Q: A leucine lies at the centre of a helical patch on a hemerythrin-like domain-containing protein from Nitrospira, and a nanobody is modelled against that patch.

Target sequence: MAGLIQELKEHHVHLLSILQLAKLNGFATLETRELLRSARTTLLDHLRKEDLELYPVLRTAAAKNPAVKGTLDTFAADMADTSNLAIAFFKKCDQGGTDHDLSKEFGLLIAKLRSRIRREEELLYPLFEQLTAKPAA

Starting nanobody: QVQLVESGGGLVQAGGSLRLSCTASGRPFRINAVAWFRQAPGKEREFLATVFGYNDQTYYMDSVKGRFTISRDKGKNTVYLQMDSLKPEDTAVYYCTALVGLDAENAYWGQGTQVTVSS

Predicted complex (target, then binder):
Amino acid sequence: MAGLIQELKEHHVHLLSILQLAKLNGFATLETRELLRSARTTLLDHLRKEDLELYPVLRTAAAKNPAVKGTLDTFAADMADTSNLAIAFFKKCDQGGTDHDLSKEFGLLIAKLRSRIRREEELLYPLFEQLTAKPAA
Amino acid sequence: QVQLVESGGGLVQAGGSLRLSCTASGRPFRINAVAWFRQAPGKEREFLATVFGYNDQTYYMDSVKGRFTISRDKGKNTVYLQMDSLKPEDTAVYYCTALVGLDAENAYWGQGTQVTVSS
Repeated sequence: MAGLIQELKEHHVHLLSILQLAKLNGFATLETRELLRSARTTLLDHLRKEDLELYPVLRTAAAKNPAVKGTLDTFAADMADTSNLAIAFFKKCDQGGTDHDLSKEFGLLIAKLRSRIRREEELLYPLFEQLTAKPAA
Repeated sequence: QVQLVESGGGLVQAGGSLRLSCTASGRPFRINAVAWFRQAPGKEREFLATVFGYNDQTYYMDSVKGRFTISRDKGKNTVYLQMDSLKPEDTAVYYCTALVGLDAENAYWGQGTQVTVSS
């Protein structure tokens, strides 16, 4: 059975795969709207799972550990911005636009998503696993 | 360096069936998704179906839903496209593509296989 962090990492790969297929299919097509709806659903489910299962543990630890608080504050400042940018992009694709303009915005979004995903997987998720591991005694 | 080879194309009468194969070779990588596209002469490339590594989730365009089935054989690094109830308008070159790694800008493409549906 996969743990929380492995599931969250699988969401990252799935989201990026959907977005890449949308680019390959072309952002201005009706067919791409269905694909982007799946990407939006994947993102929203991912964020809900983090809010319910990841961040309560991190916030509890941050209350008593300045190093954890520092790490969490850095991610909190960036998280809403990147997530909102992704959701706005999905809405713009669903509402239409030229493929050229959407392709430029896609490039920026992907760079931001990859950067955030790497930071989560390299810094935030290992911290969660460290905090939830059983003590050696 | 993933290499993709499509096979299974050919000539078939309307109402018939074909099974296309897309086999990946090269260095072992986690393939995040495999998708099928087609391109008929004078038309733009059309996405058809995909299977994602995440839970083997599949997605189909409405134009082929119910007639085409995508499936994966992990043991053979092969993805299949079963095409049933073929119509002359399904005539095209069929391509598979593989998405690997976390770099969403990288996709690998096969060389394509011709499917011709006669009436």

How do the two meet?

A: That leucine, target L21, touches binder T50, F52 and L99. Numbering runs sequentially along each chain, with no antibody scheme, and all mutations are in the binder. Every structure and binding outcome here is computed, not measured.

Q: In CDR1, N32 rests against target V13. What is the predicted verdict on N to I at position 32?

A: Neutral, so the starting design remains the incumbent. Isoleucine also touches V13, while binder Y54 and Q57 lose contact with target H14. A greasier side chain seems to offer no net gain.

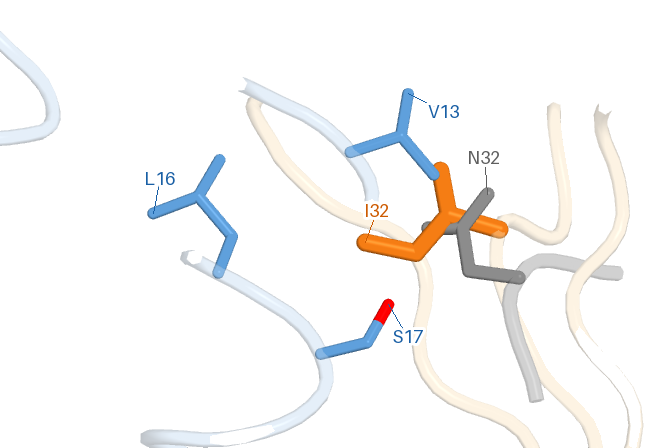
N to I at position 32 near target V13, L16 and S17, with the old side chain gray, the new one orange and target residues blue. Only one of the repeated predictions is pictured each time, with dashes for its possible hydrogen bonds; the text goes by what most predictions agree on, which may be fewer bonds.

Q: In CDR3, L99 lies against target S17, Q20 and L21, and D103 grazes Q20 and R114. Which way does predicted binding move with L to H at position 99 plus D to W at position 103?

A: Sharply downward, with no reliable binding geometry. A polar ring may suit L21 poorly, or tryptophan may crowd the loop, but the effects cannot be separated.

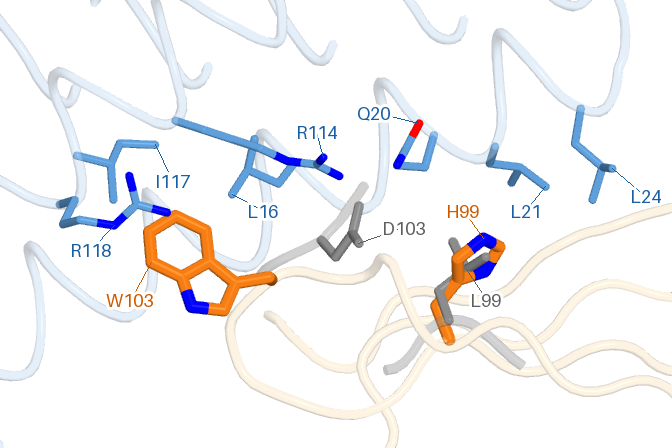
L to H at position 99 and D to W at position 103, with target Q20, L21 and R114.

Q: Is L to I at position 99, alone, expected to weaken binding?

A: No, comparable binding is expected, and the incumbent stays. Isoleucine keeps target Q20 and L21 but loses S17. Either aliphatic shape apparently serves.

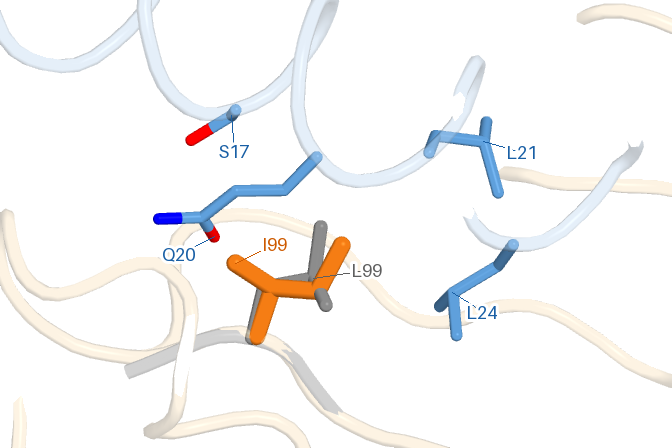
L to I at position 99, with target S17, Q20, L21 and L24.

Q: In CDR2, Q57 hydrogen-bonds to target H14. Verdict on Q to R at position 57?

A: Beneficial in the prediction, making this the incumbent. Arginine has no lasting target contact, but binder Y54 now hydrogen-bonds to H14 and touches V13 while leaving H11, and binder F47 reaches target L35. The benefit may come from these neighbours resettling.

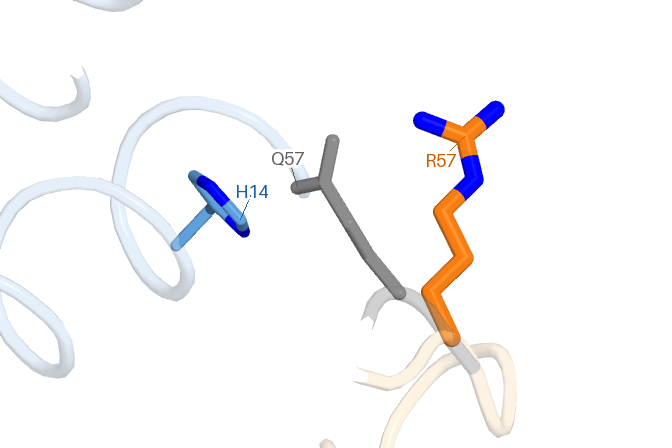
Q to R at position 57, with target H14.

Q: A104 in CDR3 now only brushes target Q20 and R114. Where does A to I at position 104 send predicted binding?

A: Steeply downward, and the complex cannot be modelled with confidence. The loop, as it stands, may be unable to seat a larger, branched side chain.

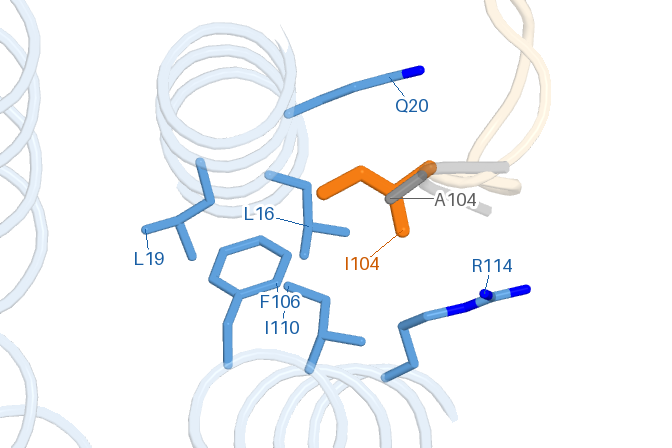
A to I at position 104, with target L16, Q20, I110 and R114.

Q: T50 in CDR2 sits against target L21. Is T to M at position 50 predicted to bind less well than the incumbent?

A: Yes, weaker binding is predicted. Methionine still touches L21, but binder F52 loses target I18 and binder Y54 loses H14. The longer side chain probably displaces these aromatics.

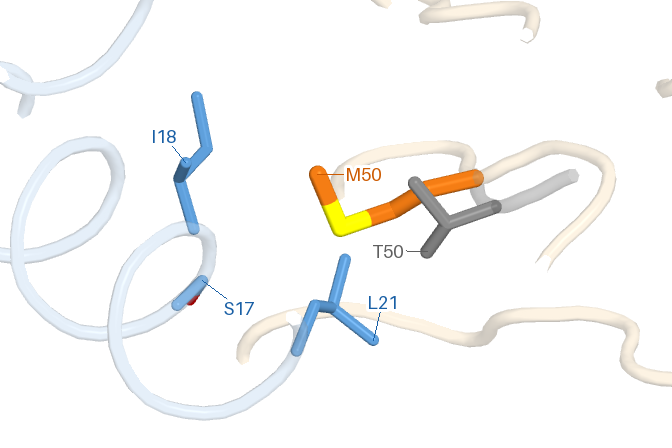
T to M at position 50, with target S17, I18 and L21.

Q: N106 in CDR3 has no consistent contact with the target. Verdict on N to Y at position 106?

A: Predicted to be beneficial, so it joins R57 in the incumbent. Tyrosine makes no lasting contact either. Binder D62 gains a backbone hydrogen bond with target E34, while binder L102 loosens from target L16 and R114. These shifts do not clearly explain the gain.

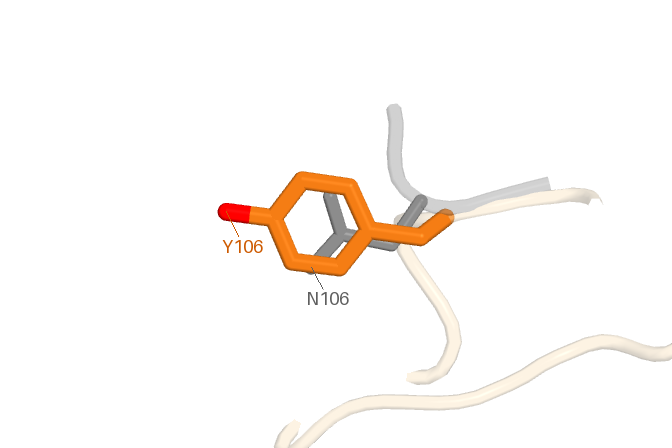
N to Y at position 106, with no target residue near enough to draw.

Q: T50 touches target L21, and D103 now forms a salt bridge with target R114. Which direction does modelled binding take with T to W at position 50 plus D to E at position 103?

A: Downward. Glutamate bridges to target R114 and R118, and tryptophan covers H14, S17, I18 and L21, yet binder F52 loses S17 and I18. Binder E46 also nears target E31, a like charge. Crowding at position 50 would echo the methionine result, though neither mutation is isolated.

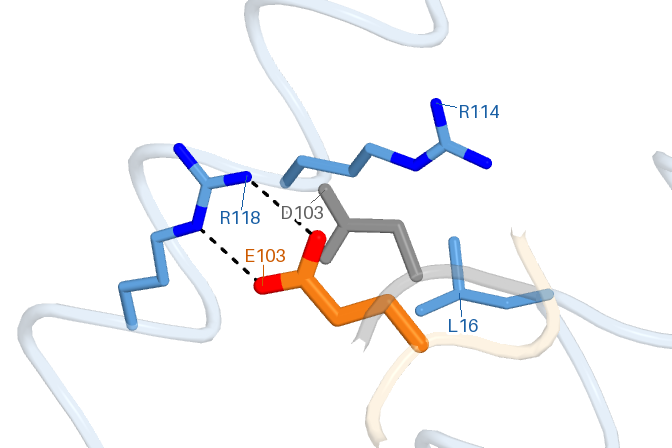
D to E at position 103, with target L16, R114 and R118.

Q: F52 in CDR2 covers target H14, S17 and I18, while L99 meets S17 and L21. Is the design with F to S at position 52 plus L to T at position 99 expected to bind less well?

A: Yes, far weaker binding is predicted, and no trustworthy pose emerges. Both side chains become smaller and more polar, which likely strips nonpolar cover from the central helix. Their individual shares are unknown.

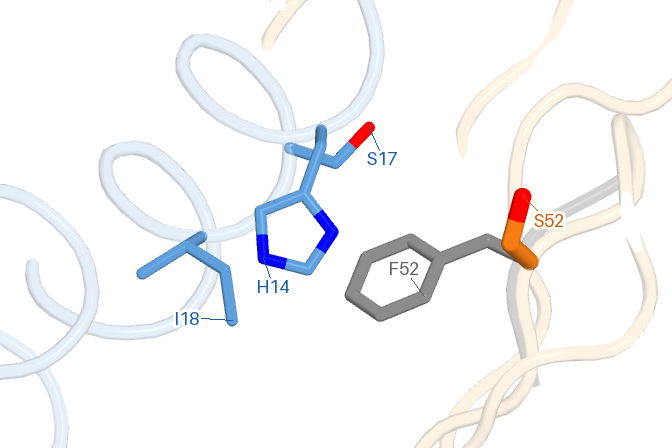
F to S at position 52, laid onto the earlier design's pose, with target H14, S17 and I18.

Q: And the verdict on F to L at position 52, by itself?

A: Detrimental, as predicted binding falls. Leucine keeps only target H14, and binder M61 and D62 lose target E34. Being hydrophobic seems insufficient, since the broad ring is probably what spans to S17 and I18.

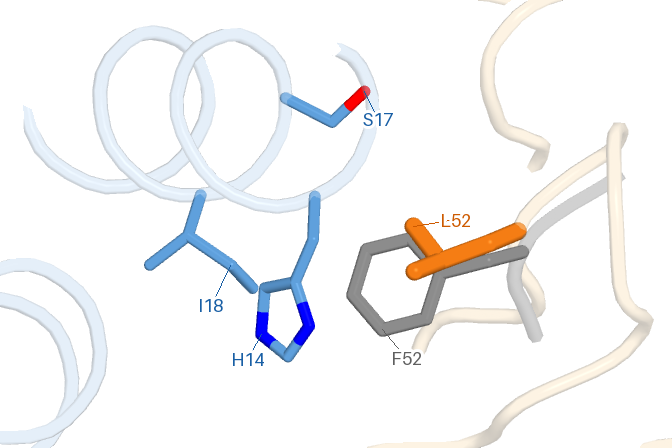
F to L at position 52, with target H14, S17 and I18.

Q: Y54 touches target E10 and V13. Y59 lies on target L35 and S38 and hydrogen-bonds to the E34 backbone. How does predicted binding move with Y to P at position 54 plus Y to R at position 59?

A: Far downward. Proline retains only E10. Arginine keeps L35 and hydrogen-bonds to S38, but loses the E34 bond. Removing both rings plausibly costs packing, and proline may distort CDR2, but neither mutation can be singled out.

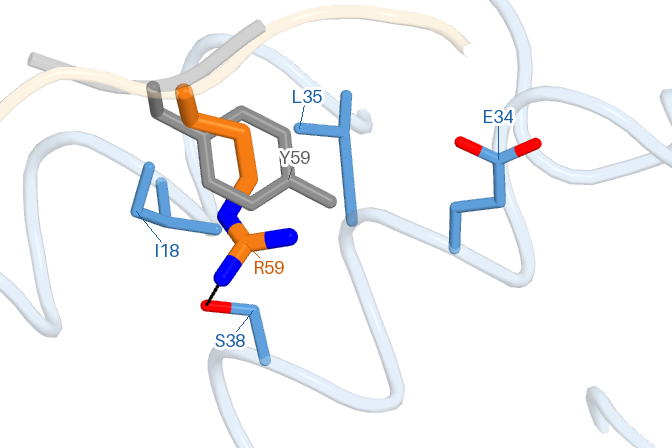
Y to R at position 59, with target I18, E34, L35 and S38.

Q: Would one anticipate lower predicted affinity from Y to N at position 59 alone?

A: Yes, a drop is predicted. Asparagine merely skims target I18, L35 and S38, and the E34 bond is gone. It is probably too short and polar to replace the ring.

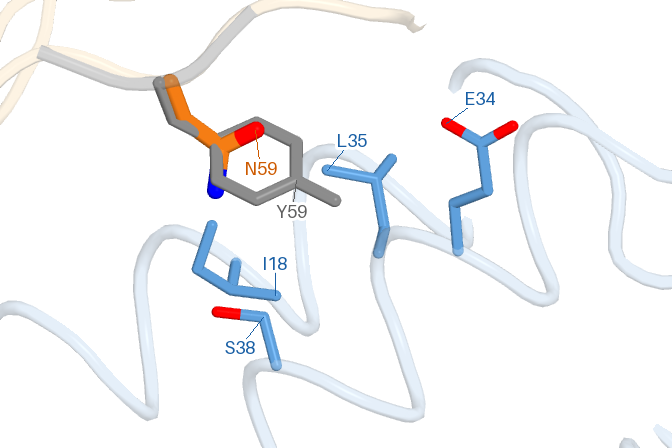
Y to N at position 59, with target I18, E34, L35 and S38.

Q: R30 in CDR1 makes no persistent target contact. Verdict on R to S at position 30?

A: Neutral in the prediction, so the incumbent keeps arginine. Serine does not engage the target either, as one might expect outside the interface.

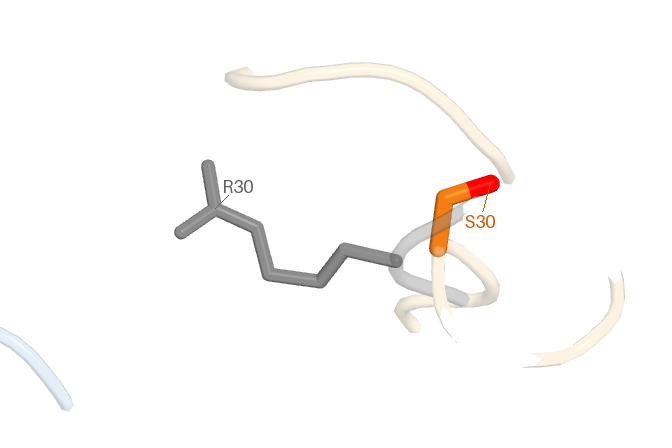
R to S at position 30, with no target residue near enough to draw.

Q: L102 now grazes target L16, and A104 grazes L16, S17 and Q20. Which way does predicted binding go with L to P at position 102 plus A to I at position 104?

A: Upward, and both enter the incumbent. Proline has no stable target contact, but isoleucine packs against target V13 and L16. Binder I104 and D103 both form backbone hydrogen bonds with target R114, and binder Y59 reaches target I18. The same isoleucine fares badly in the earlier loop, so P102, Y106 or both may reshape CDR3 to accommodate it.

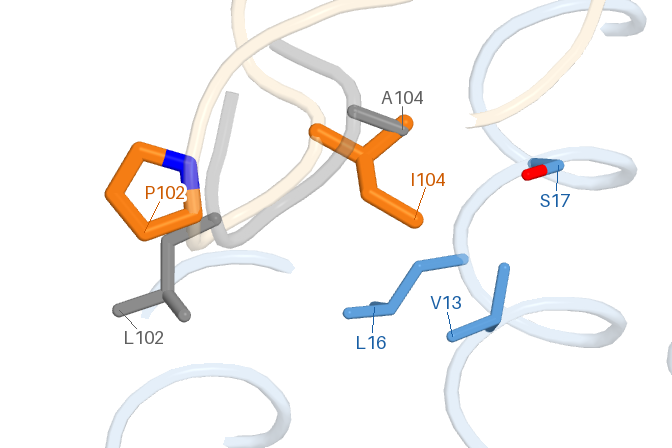
L to P at position 102 and A to I at position 104, with target V13, L16 and S17.

Q: With I104 on target V13 and L16, is I to A at position 104, keeping the proline, expected to bind less well?

A: Yes, weaker binding is predicted. Alanine touches only target S17, and the backbone bonds with R114 disappear. Isoleucine therefore contributes in this loop, probably by filling the nonpolar patch.

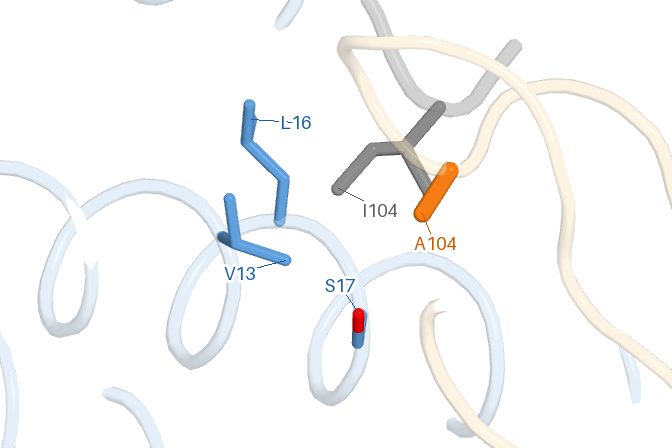
I to A at position 104, with target V13, L16 and S17.

Q: Which design is best overall?

A: The one combining Q to R at position 57, L to P at position 102, A to I at position 104 and N to Y at position 106. It is predicted to bind far better than the start, with a confidently modelled interface.

Its sequence: QVQLVESGGGLVQAGGSLRLSCTASGRPFRINAVAWFRQAPGKEREFLATVFGYNDRTYYMDSVKGRFTISRDKGKNTVYLQMDSLKPEDTAVYYCTALVGPDIEYAYWGQGTQVTVSS

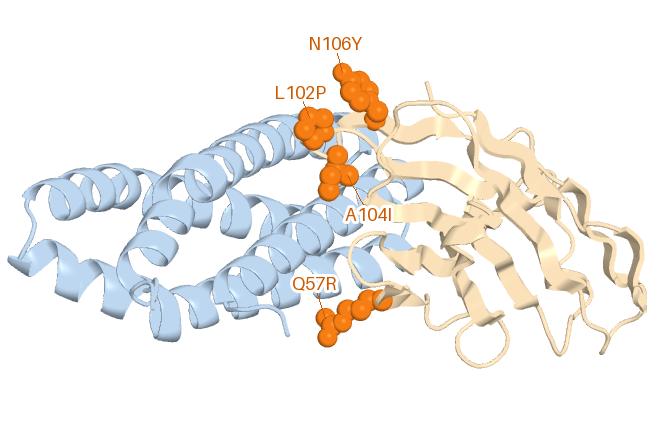
The whole final complex, with the target pale blue, the binder pale orange and side chains that differ from the start as orange spheres.

Q: What does this target want from a binder?

A: The predictions favor broad nonpolar cover of its helices. That means aromatic F52 over target H14, S17 and I18, Y59 over I18, L35 and S38, compact T50 against L21, and leucine or isoleucine at position 99 beside Q20 and L21. Binder Y54 covers target E10, V13 and H14, though it is never mutated alone. Framework F37, F47 and W109, all untested, surround target L21, L24 and N25.

In CDR3, the predictions favor I104 against target V13 and L16 when P102 and Y106 accompany it, with acidic D103 near target R114 and R118. R57 and Y106 appear to help indirectly. The predictions disfavor bulk at position 50, smaller replacements for the rings at 52 and 59, and isoleucine at 104 in the otherwise unchanged loop.